Our target is an Immunity MXAN-0049 protein domain-containing protein from Flavobacteriales, or possibly one domain of it: MNKYYVLKSLVDNEDYFAEKVNISEKGIYRESLSGVSLKSKNIKIELKKGKGKVKNNIENSLGIPIISELVSNSLLETCHNEIELYEVDVNMPTNSKYYFLNILDNIDAINFKDSLFVEIIPDTKVLSEVERLILDDFKIGSRQIFRLKHFNSEIIISQDLKNSLSKLQLSEFKFIPIEEFKYKAGTLNRY

And here is our starting design, a 64-residue minibinder: MEKIIERLIDLAKTSADKKEAIEYARMALRLVDEMAEYSDDPEKVKQFQNEVDEVFEEIEEEMR

Co-folded model of the target and the binder:
Amino acid sequence: MNKYYVLKSLVDNEDYFAEKVNISEKGIYRESLSGVSLKSKNIKIELKKGKGKVKNNIENSLGIPIISELVSNSLLETCHNEIELYEVDVNMPTNSKYYFLNILDNIDAINFKDSLFVEIIPDTKVLSEVERLILDDFKIGSRQIFRLKHFNSEIIISQDLKNSLSKLQLSEFKFIPIEEFKYKAGTLNRY
Amino acid sequence: MEKIIERLIDLAKTSADKKEAIEYARMALRLVDEMAEYSDDPEKVKQFQNEVDEVFEEIEEEMR
Repeated sequence: MNKYYVLKSLVDNEDYFAEKVNISEKGIYRESLSGVSLKSKNIKIELKKGKGKVKNNIENSLGIPIISELVSNSLLETCHNEIELYEVDVNMPTNSKYYFLNILDNIDAINFKDSLFVEIIPDTKVLSEVERLILDDFKIGSRQIFRLKHFNSEIIISQDLKNSLSKLQLSEFKFIPIEEFKYKAGTLNRY
Repeated sequence: MEKIIERLIDLAKTSADKKEAIEYARMALRLVDEMAEYSDDPEKVKQFQNEVDEVFEEIEEEMR
């Protein structure tokens, strides 16, 4: 049984938070949650009204995943075919470039028989609560980074990718083992 | 299914908390994606996708 982690950001009070995210086209955010490639679009993302210390992840009002060049290089070495990166205008001087991270795989990999959850509508497999999340390794295969088709708000990473990112020793990222992950509607965590 | 999508969009639009509004809009999107797999009414799916997109745009604060 392979180990998987939910990739989360940790936010300190002094960390940069962009109160506004300008996205060039309608639907880009929606499509990014659905595992759709955005290469055919003219994507422009601009952060505004941000204050605080800029680190290797940038928190923002939409909760989209924005990462530093350092982190993006680590991802490209491990899983370049599973992601897309689009440069973001942070609207302040920085020592690094920053990228919007688009995940290309929405995998139907939840083991619904062994998981414990609540559906929004019975028999739709669309989840509103997760008490125990169990994944199907055979459906995931060799993927390093992905979203779950029926619960696509979270980014899931492999043990190998978790190890690679951990070598960067970044305090702003948290890796929650899948067996410890829980979710309830109305109890949103910051990234 | 359509009534629940409409309710989740309404909840997202009327939520005072941006984090809750995003959560409701994401729930609606998951149902819209499920509907898109079964529905023979692509215009209704497109309508719901547009409504979800509008919620995400409205979550942005604008200062004037």

Let's look at the site, which is mostly loops. The binder's second helix lies across the target's hydrophobic Ile120, Ile121 and Val126 and reaches the loop around Tyr183. Its third helix meets the target's Leu62 and a short helix carrying Tyr29 and Arg30. Every structure and binding effect I describe comes from a prediction model, not from a laboratory measurement. We compare each variant with the best design so far, the parent, and substitutions are always in the binder.

We begin with Glu23 to Ser. This second-helix glutamate hydrogen-bonds to the target's Tyr183 and Gly186 backbone, and rests against Ala185 and Leu188. Versus the parent, the variant is predicted to bind about equally well. Serine only grazes target Gly186, so the glutamate's bonds seem dispensable, though new contacts elsewhere may compensate. We keep the parent.

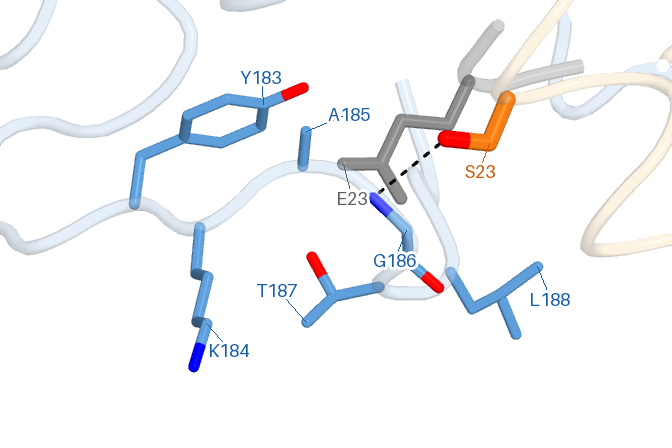
Glu23 to Ser, with the old side chain gray, the new one orange, and target residues including Tyr183 and Gly186 blue. The close-ups each come from a single predicted structure, whose polar contacts are dashed; only those that persist from model to model count as bonds in the text.

Now take Lys19 to Thr with Leu31 to Tyr, both in the second helix. The lysine touches target Leu188, close to the like charge of Arg190, while the leucine sits on target Ile121 and Val126. The computed outcome is strongly negative for binding, and the model cannot place the binder reliably. Tyrosine may be too bulky for that hydrophobic patch, but we can't separate the two substitutions.

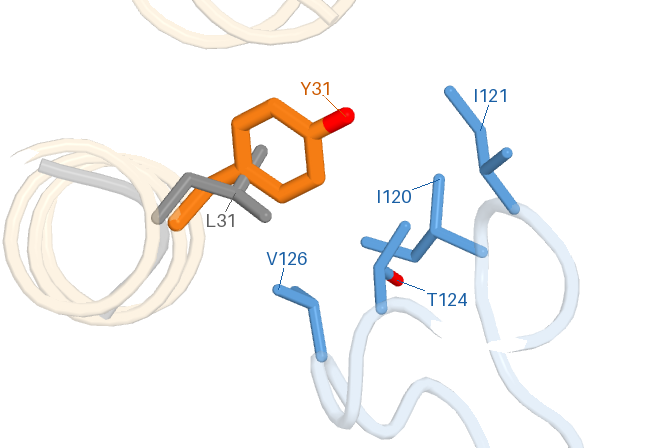
Leu31 to Tyr, beside target Ile120, Ile121, Thr124 and Val126.

Along the same helix, we pair Glu20 to Trp with Asp33 to Arg. Glu20 has no consistent partner, and Asp33 hydrogen-bonds to target Ser34. Apply these, and binding is expected to go down. No dependable pose emerges. One possibility is that arginine gives up the serine bond while bringing positive charge near target Lys149.

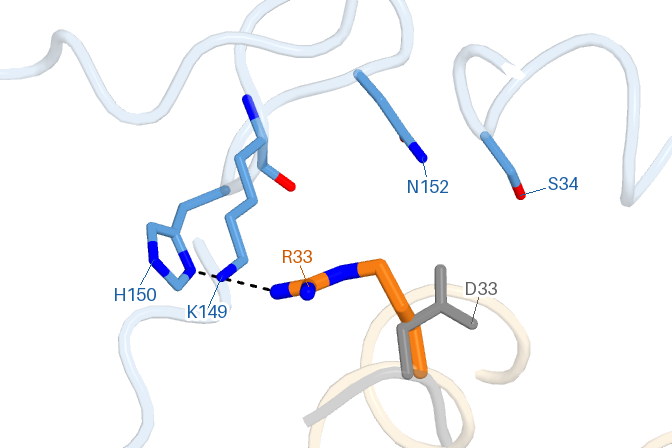
Asp33 to Arg, with target Ser34, Lys149, His150 and Asn152.

Over in the third helix, we change Asp53 to Ala. The aspartate lies against target Lys26 and Arg30, forming a salt bridge with the arginine. With alanine, the modelled binder holds the target less firmly, and its placement becomes uncertain. Since this substitution comes alone, we can reasonably infer that negative charge beside those basic residues helps anchor the helix.

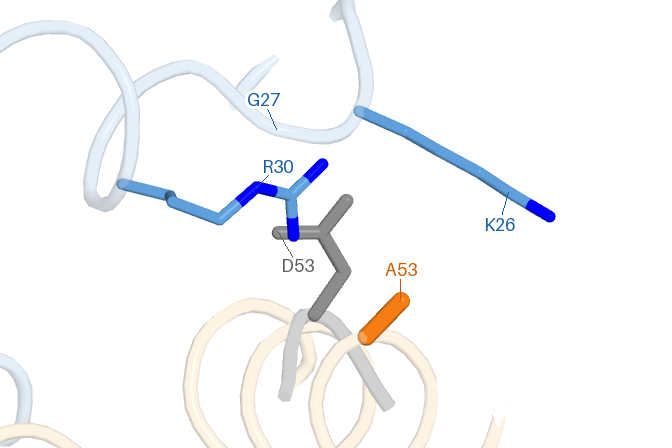
Asp53 to Ala, facing target Lys26, Gly27 and Arg30.

Next is Glu23 to Arg with Glu34 to Asp. Glu23, remember, bonds to the target's Tyr183 loop, while Glu34 just brushes target Thr124, Val126 and His150. Against the parent, this variant is predicted to be the weaker binder. There is no trustworthy pose to inspect. Reversing the charge at 23 may be harsher than removing it, or shortening residue 34 may be responsible.

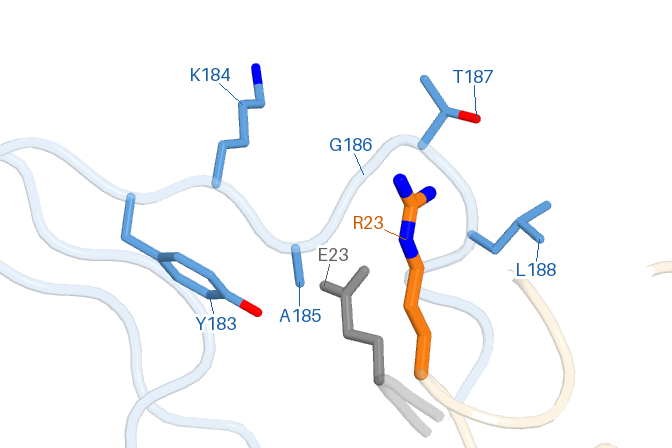
Glu23 to Arg, along the target loop from Tyr183 to Leu188.

What about Glu62 to Arg? This glutamate, near the end of the third helix, makes only glancing contact with target Lys20 and Lys49. The computed effect on binding is flat. Arginine finds no lasting partner, which suggests that charge matters little here. Our parent is still the starting design.

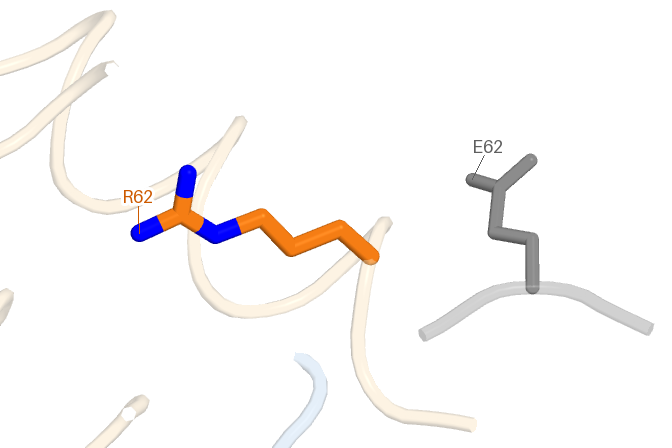
Glu62 to Arg, with the old binder overlaid on the new pose and no target residue near enough to draw.

Two residues back, we change Glu60 to Met. The glutamate rests against target Val21 and Leu62. Make this substitution, and predicted binding goes up sharply. Methionine settles against target Ile23 and Leu62, and elsewhere the binder's Leu31 picks up target Ile120. The likely reason is that a flexible, nonpolar side chain suits this greasy surface far better than a carboxylate, which is costly to pull out of water. This variant becomes the parent.

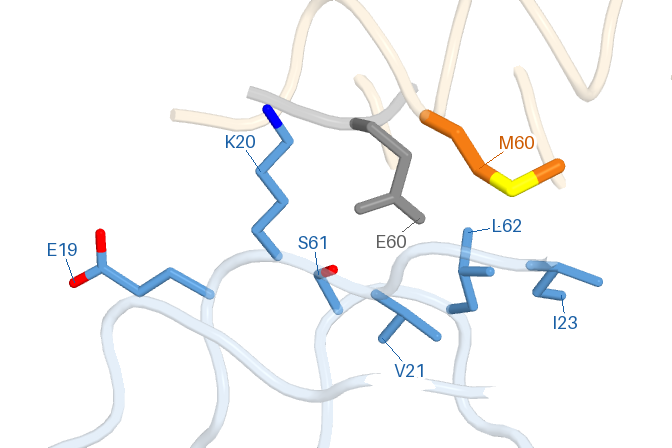
Glu60 to Met, among target Val21, Ile23, Ser61 and Leu62.

On that background comes Glu23 to Gln. Here the glutamate's steady contact is its hydrogen bond to target Tyr183. With glutamine, the binder is modelled to hold on about as firmly. The amide bonds to the backbone of target Gly186 instead. As with serine, the negative charge appears unnecessary, and we leave the parent alone.

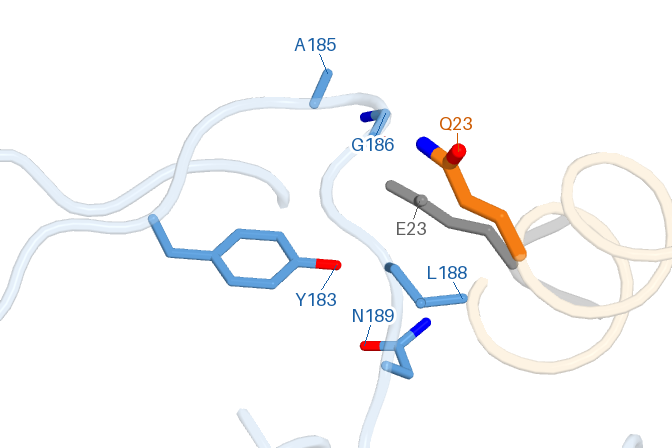
Glu23 to Gln, near target Tyr183, Gly186 and Asn189.

Now consider Asp17 to Glu with Leu31 to Glu. Asp17 is in a loop, without regular target contact, whereas Leu31 touches target Ile120, Ile121 and Val126. Compared with the parent, this is predicted to be a much weaker binder, and it has no convincing pose. I suspect the charge placed on a hydrophobic patch, although the loop substitution isn't ruled out.

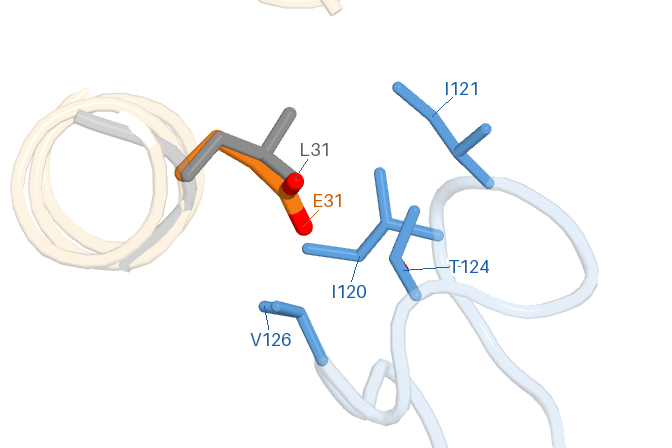
Leu31 to Glu, overlaid on the earlier design's pose, with target Ile120, Ile121 and Val126.

Then we have Arg26 to Lys, in the second helix. The arginine hydrogen-bonds to target Tyr29 and the Leu62 backbone, and leans on Leu33. The calculation comes out negative for binding. Lysine keeps the Leu33 contact but loses the hydrogen bonds. The charge is unchanged, so arginine's reach and branched hydrogen-bonding group are probably what count.

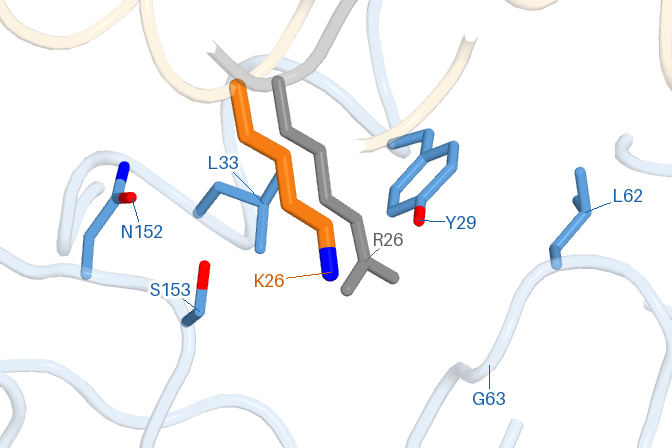
Arg26 to Lys, with target Tyr29, Leu33, Leu62 and Asn152.

Our next variant combines the binder's Arg30 to Gln with Asn50 to Asp. This arginine contacts target Val126, Phe151 and Asn152 and bonds to the Leu127 backbone, while the asparagine skims target Lys26. With both applied, binding is expected to rise. The binder shifts, and Gln30 hydrogen-bonds to the backbone of target His150 and Asn152. Binder Tyr24 now reaches target Ile120, and binder Ile4 reaches Thr124. A shorter, neutral amide may fit that backbone better, though Asp50, despite having no stable contact, could help through its charge. Both substitutions pass into the new parent.

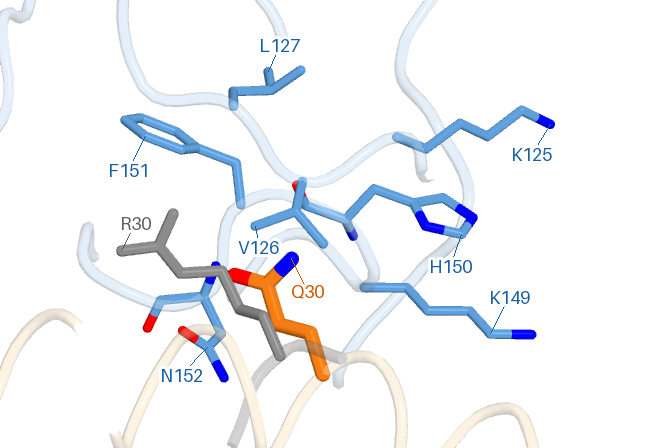
Arg30 to Gln, with target Val126, Leu127, His150 and Asn152.

In the middle of the second helix, we change Met27 to Leu. The methionine lies on target Ile120 and Val126. With leucine, the binder's predicted hold is far less firm. The new side chain scarcely reaches either residue, and binder Tyr24 loses Ile120 too. Both side chains are hydrophobic, so shape is the likely issue: branched leucine cannot extend as methionine does.

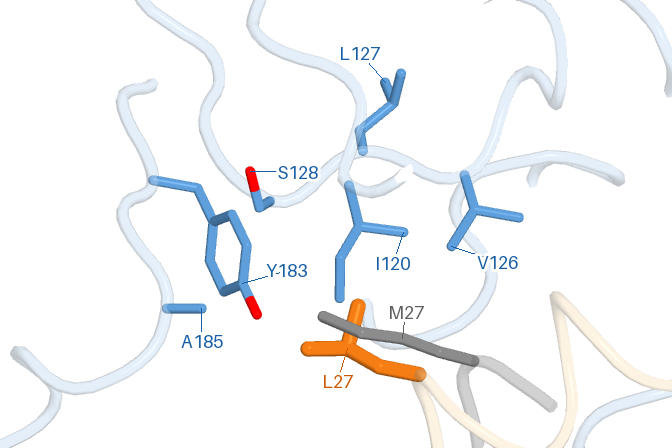
Met27 to Leu, beside target Ile120, Val126, Tyr183 and Ala185.

Let's take Ile4 to Thr with Glu20 to Asp. Ile4, in the first helix, touches target Ile121 and Thr124, and in this parent Glu20 forms a salt bridge with target Arg190. The variant is predicted to be about as good a binder as the parent. Threonine retains Ile121, while the shorter aspartate loses the bridge, so that charge pair seems to add little. Neither substitution is kept.

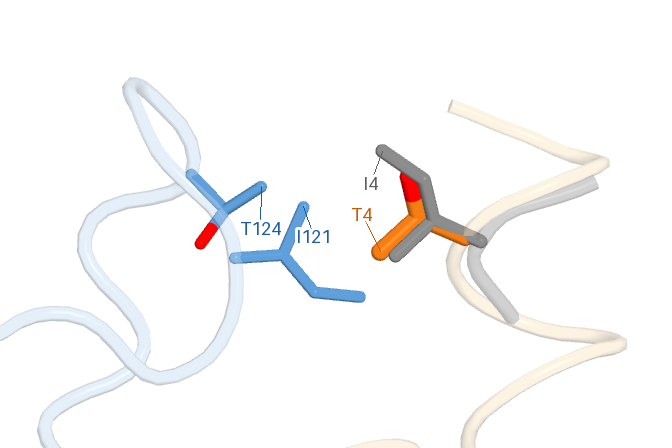
Ile4 to Thr, next to target Ile121 and Thr124.

Here is Lys19 to Asp with Val52 to Ala. The lysine now only grazes target Asn189, and the valine, in the third helix, presses on target Arg30. The computed result is a loss for binding. Alanine gives up that contact, the pose moves, and binder Gln30 loses its bond to target Asn152. Reduced packing could explain this, but so could the charge reversal.

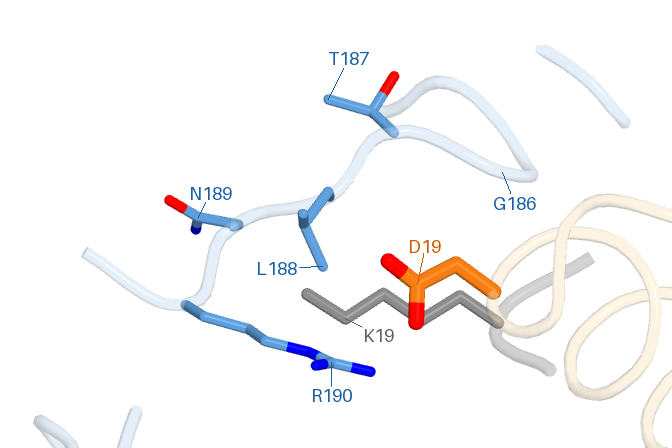
Lys19 to Asp, with the old binder overlaid on the new pose, near target Gly186 through Arg190.

Now we pair Glu23 to Asp with Glu34 to Tyr. Glu23 bonds to target Tyr183 and the Gly186 backbone, and Glu34 lightly touches target His150. Introduce these, and modelled binding drops steeply. Aspartate preserves the hydrogen bonds and tyrosine meets target Thr124, but the binder shifts, and its Tyr24 and Met27 both leave target Ile120. Either the shorter acid or the bulky ring might draw the helix off that patch.

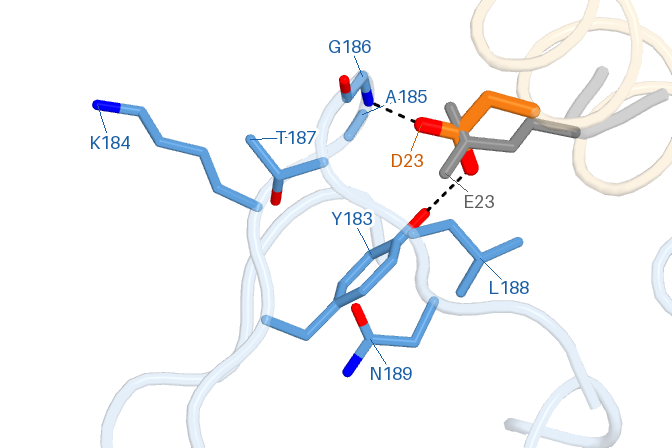
Glu23 to Asp, beside target Tyr183, Ala185 and Gly186.

What happens with Leu31 to Ile and Glu34 to Lys? The leucine sits on target Val126, and the glutamate again just brushes His150. With this pair, the binder is predicted to grip much less firmly. Isoleucine touches target Ile121 and Val126, and lysine bonds to the target's Thr124 backbone. Meanwhile, binder Met27 loses Val126 and binder Tyr24 loses Ile120. That disturbed packing may contribute, but the contacts don't readily explain so large a fall.

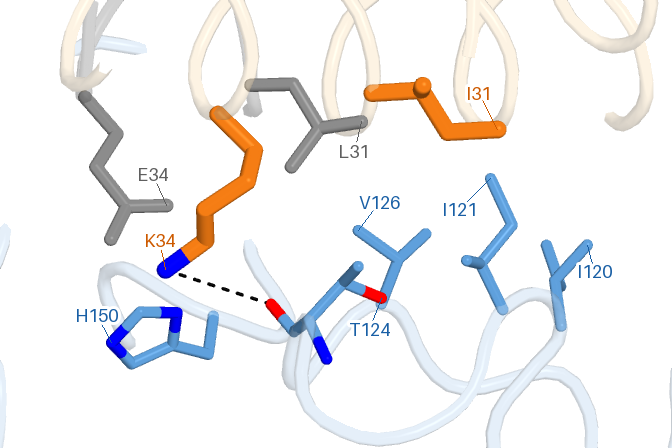
Leu31 to Ile and Glu34 to Lys, with target Ile121, Thr124, Val126 and His150.

Back in the third helix, we change Glu54 to Asp. The glutamate has no steady partner on the target. Versus the parent, we get about equally good predicted binding. Aspartate gains a salt bridge to target Lys26, while binder Glu23 loses its bond to Tyr183. These may cancel, or both may be minor. The parent stands.

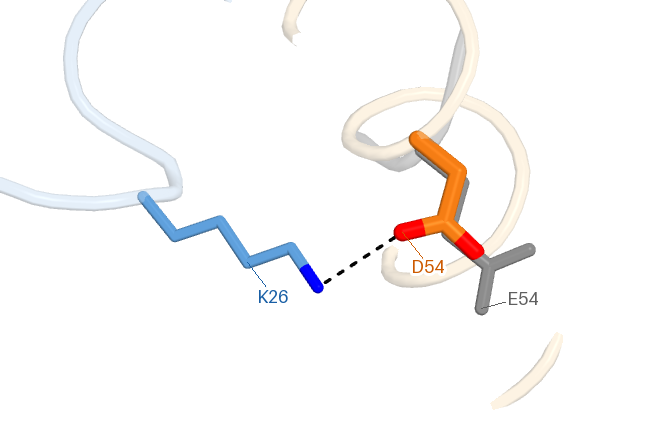
Glu54 to Asp, with target Lys26.

So our best design carries Glu60 to Met, Arg30 to Gln and Asn50 to Asp, and is predicted to bind far better than the start. Here is its sequence: MEKIIERLIDLAKTSADKKEAIEYARMALQLVDEMAEYSDDPEKVKQFQDEVDEVFEEIMEEMR

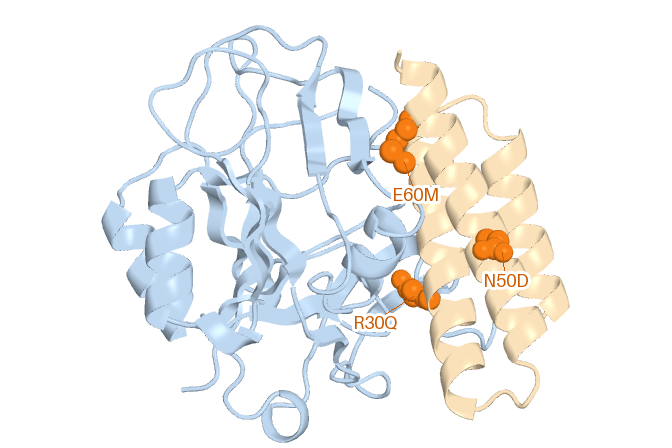
The whole final complex, with the target pale blue, the binder pale orange, and side chains that differ from the start as orange spheres.

What, then, does this target want? The predictions favor well-fitted nonpolar side chains on two patches: methionine at binder position 60 against target Ile23 and Leu62, and methionine at 27 against target Ile120 and Val126. Leucine at 31 also looks worth keeping, although its replacements always came with another substitution.

Around those patches, they favor arginine at 26, which ends up bonding to target Asn152 and Tyr183, and aspartate at 53, paired with target Arg30. Glutamine at 30, tested only alongside Asp50, appears to suit the backbone of the target's His150 loop. There is more freedom at binder positions 4, 54 and 62, and position 23 accepts serine or glutamine.

Finally, the predictions argue against putting charge on the hydrophobic patches, and against assuming that a similar residue will do, such as leucine at 27 or lysine at 26. Be cautious at 34, where every variant fared worse, though none changed that position alone. And when a substitution adds a contact, check that the binder's Met27 and its neighbours are still seated on the target.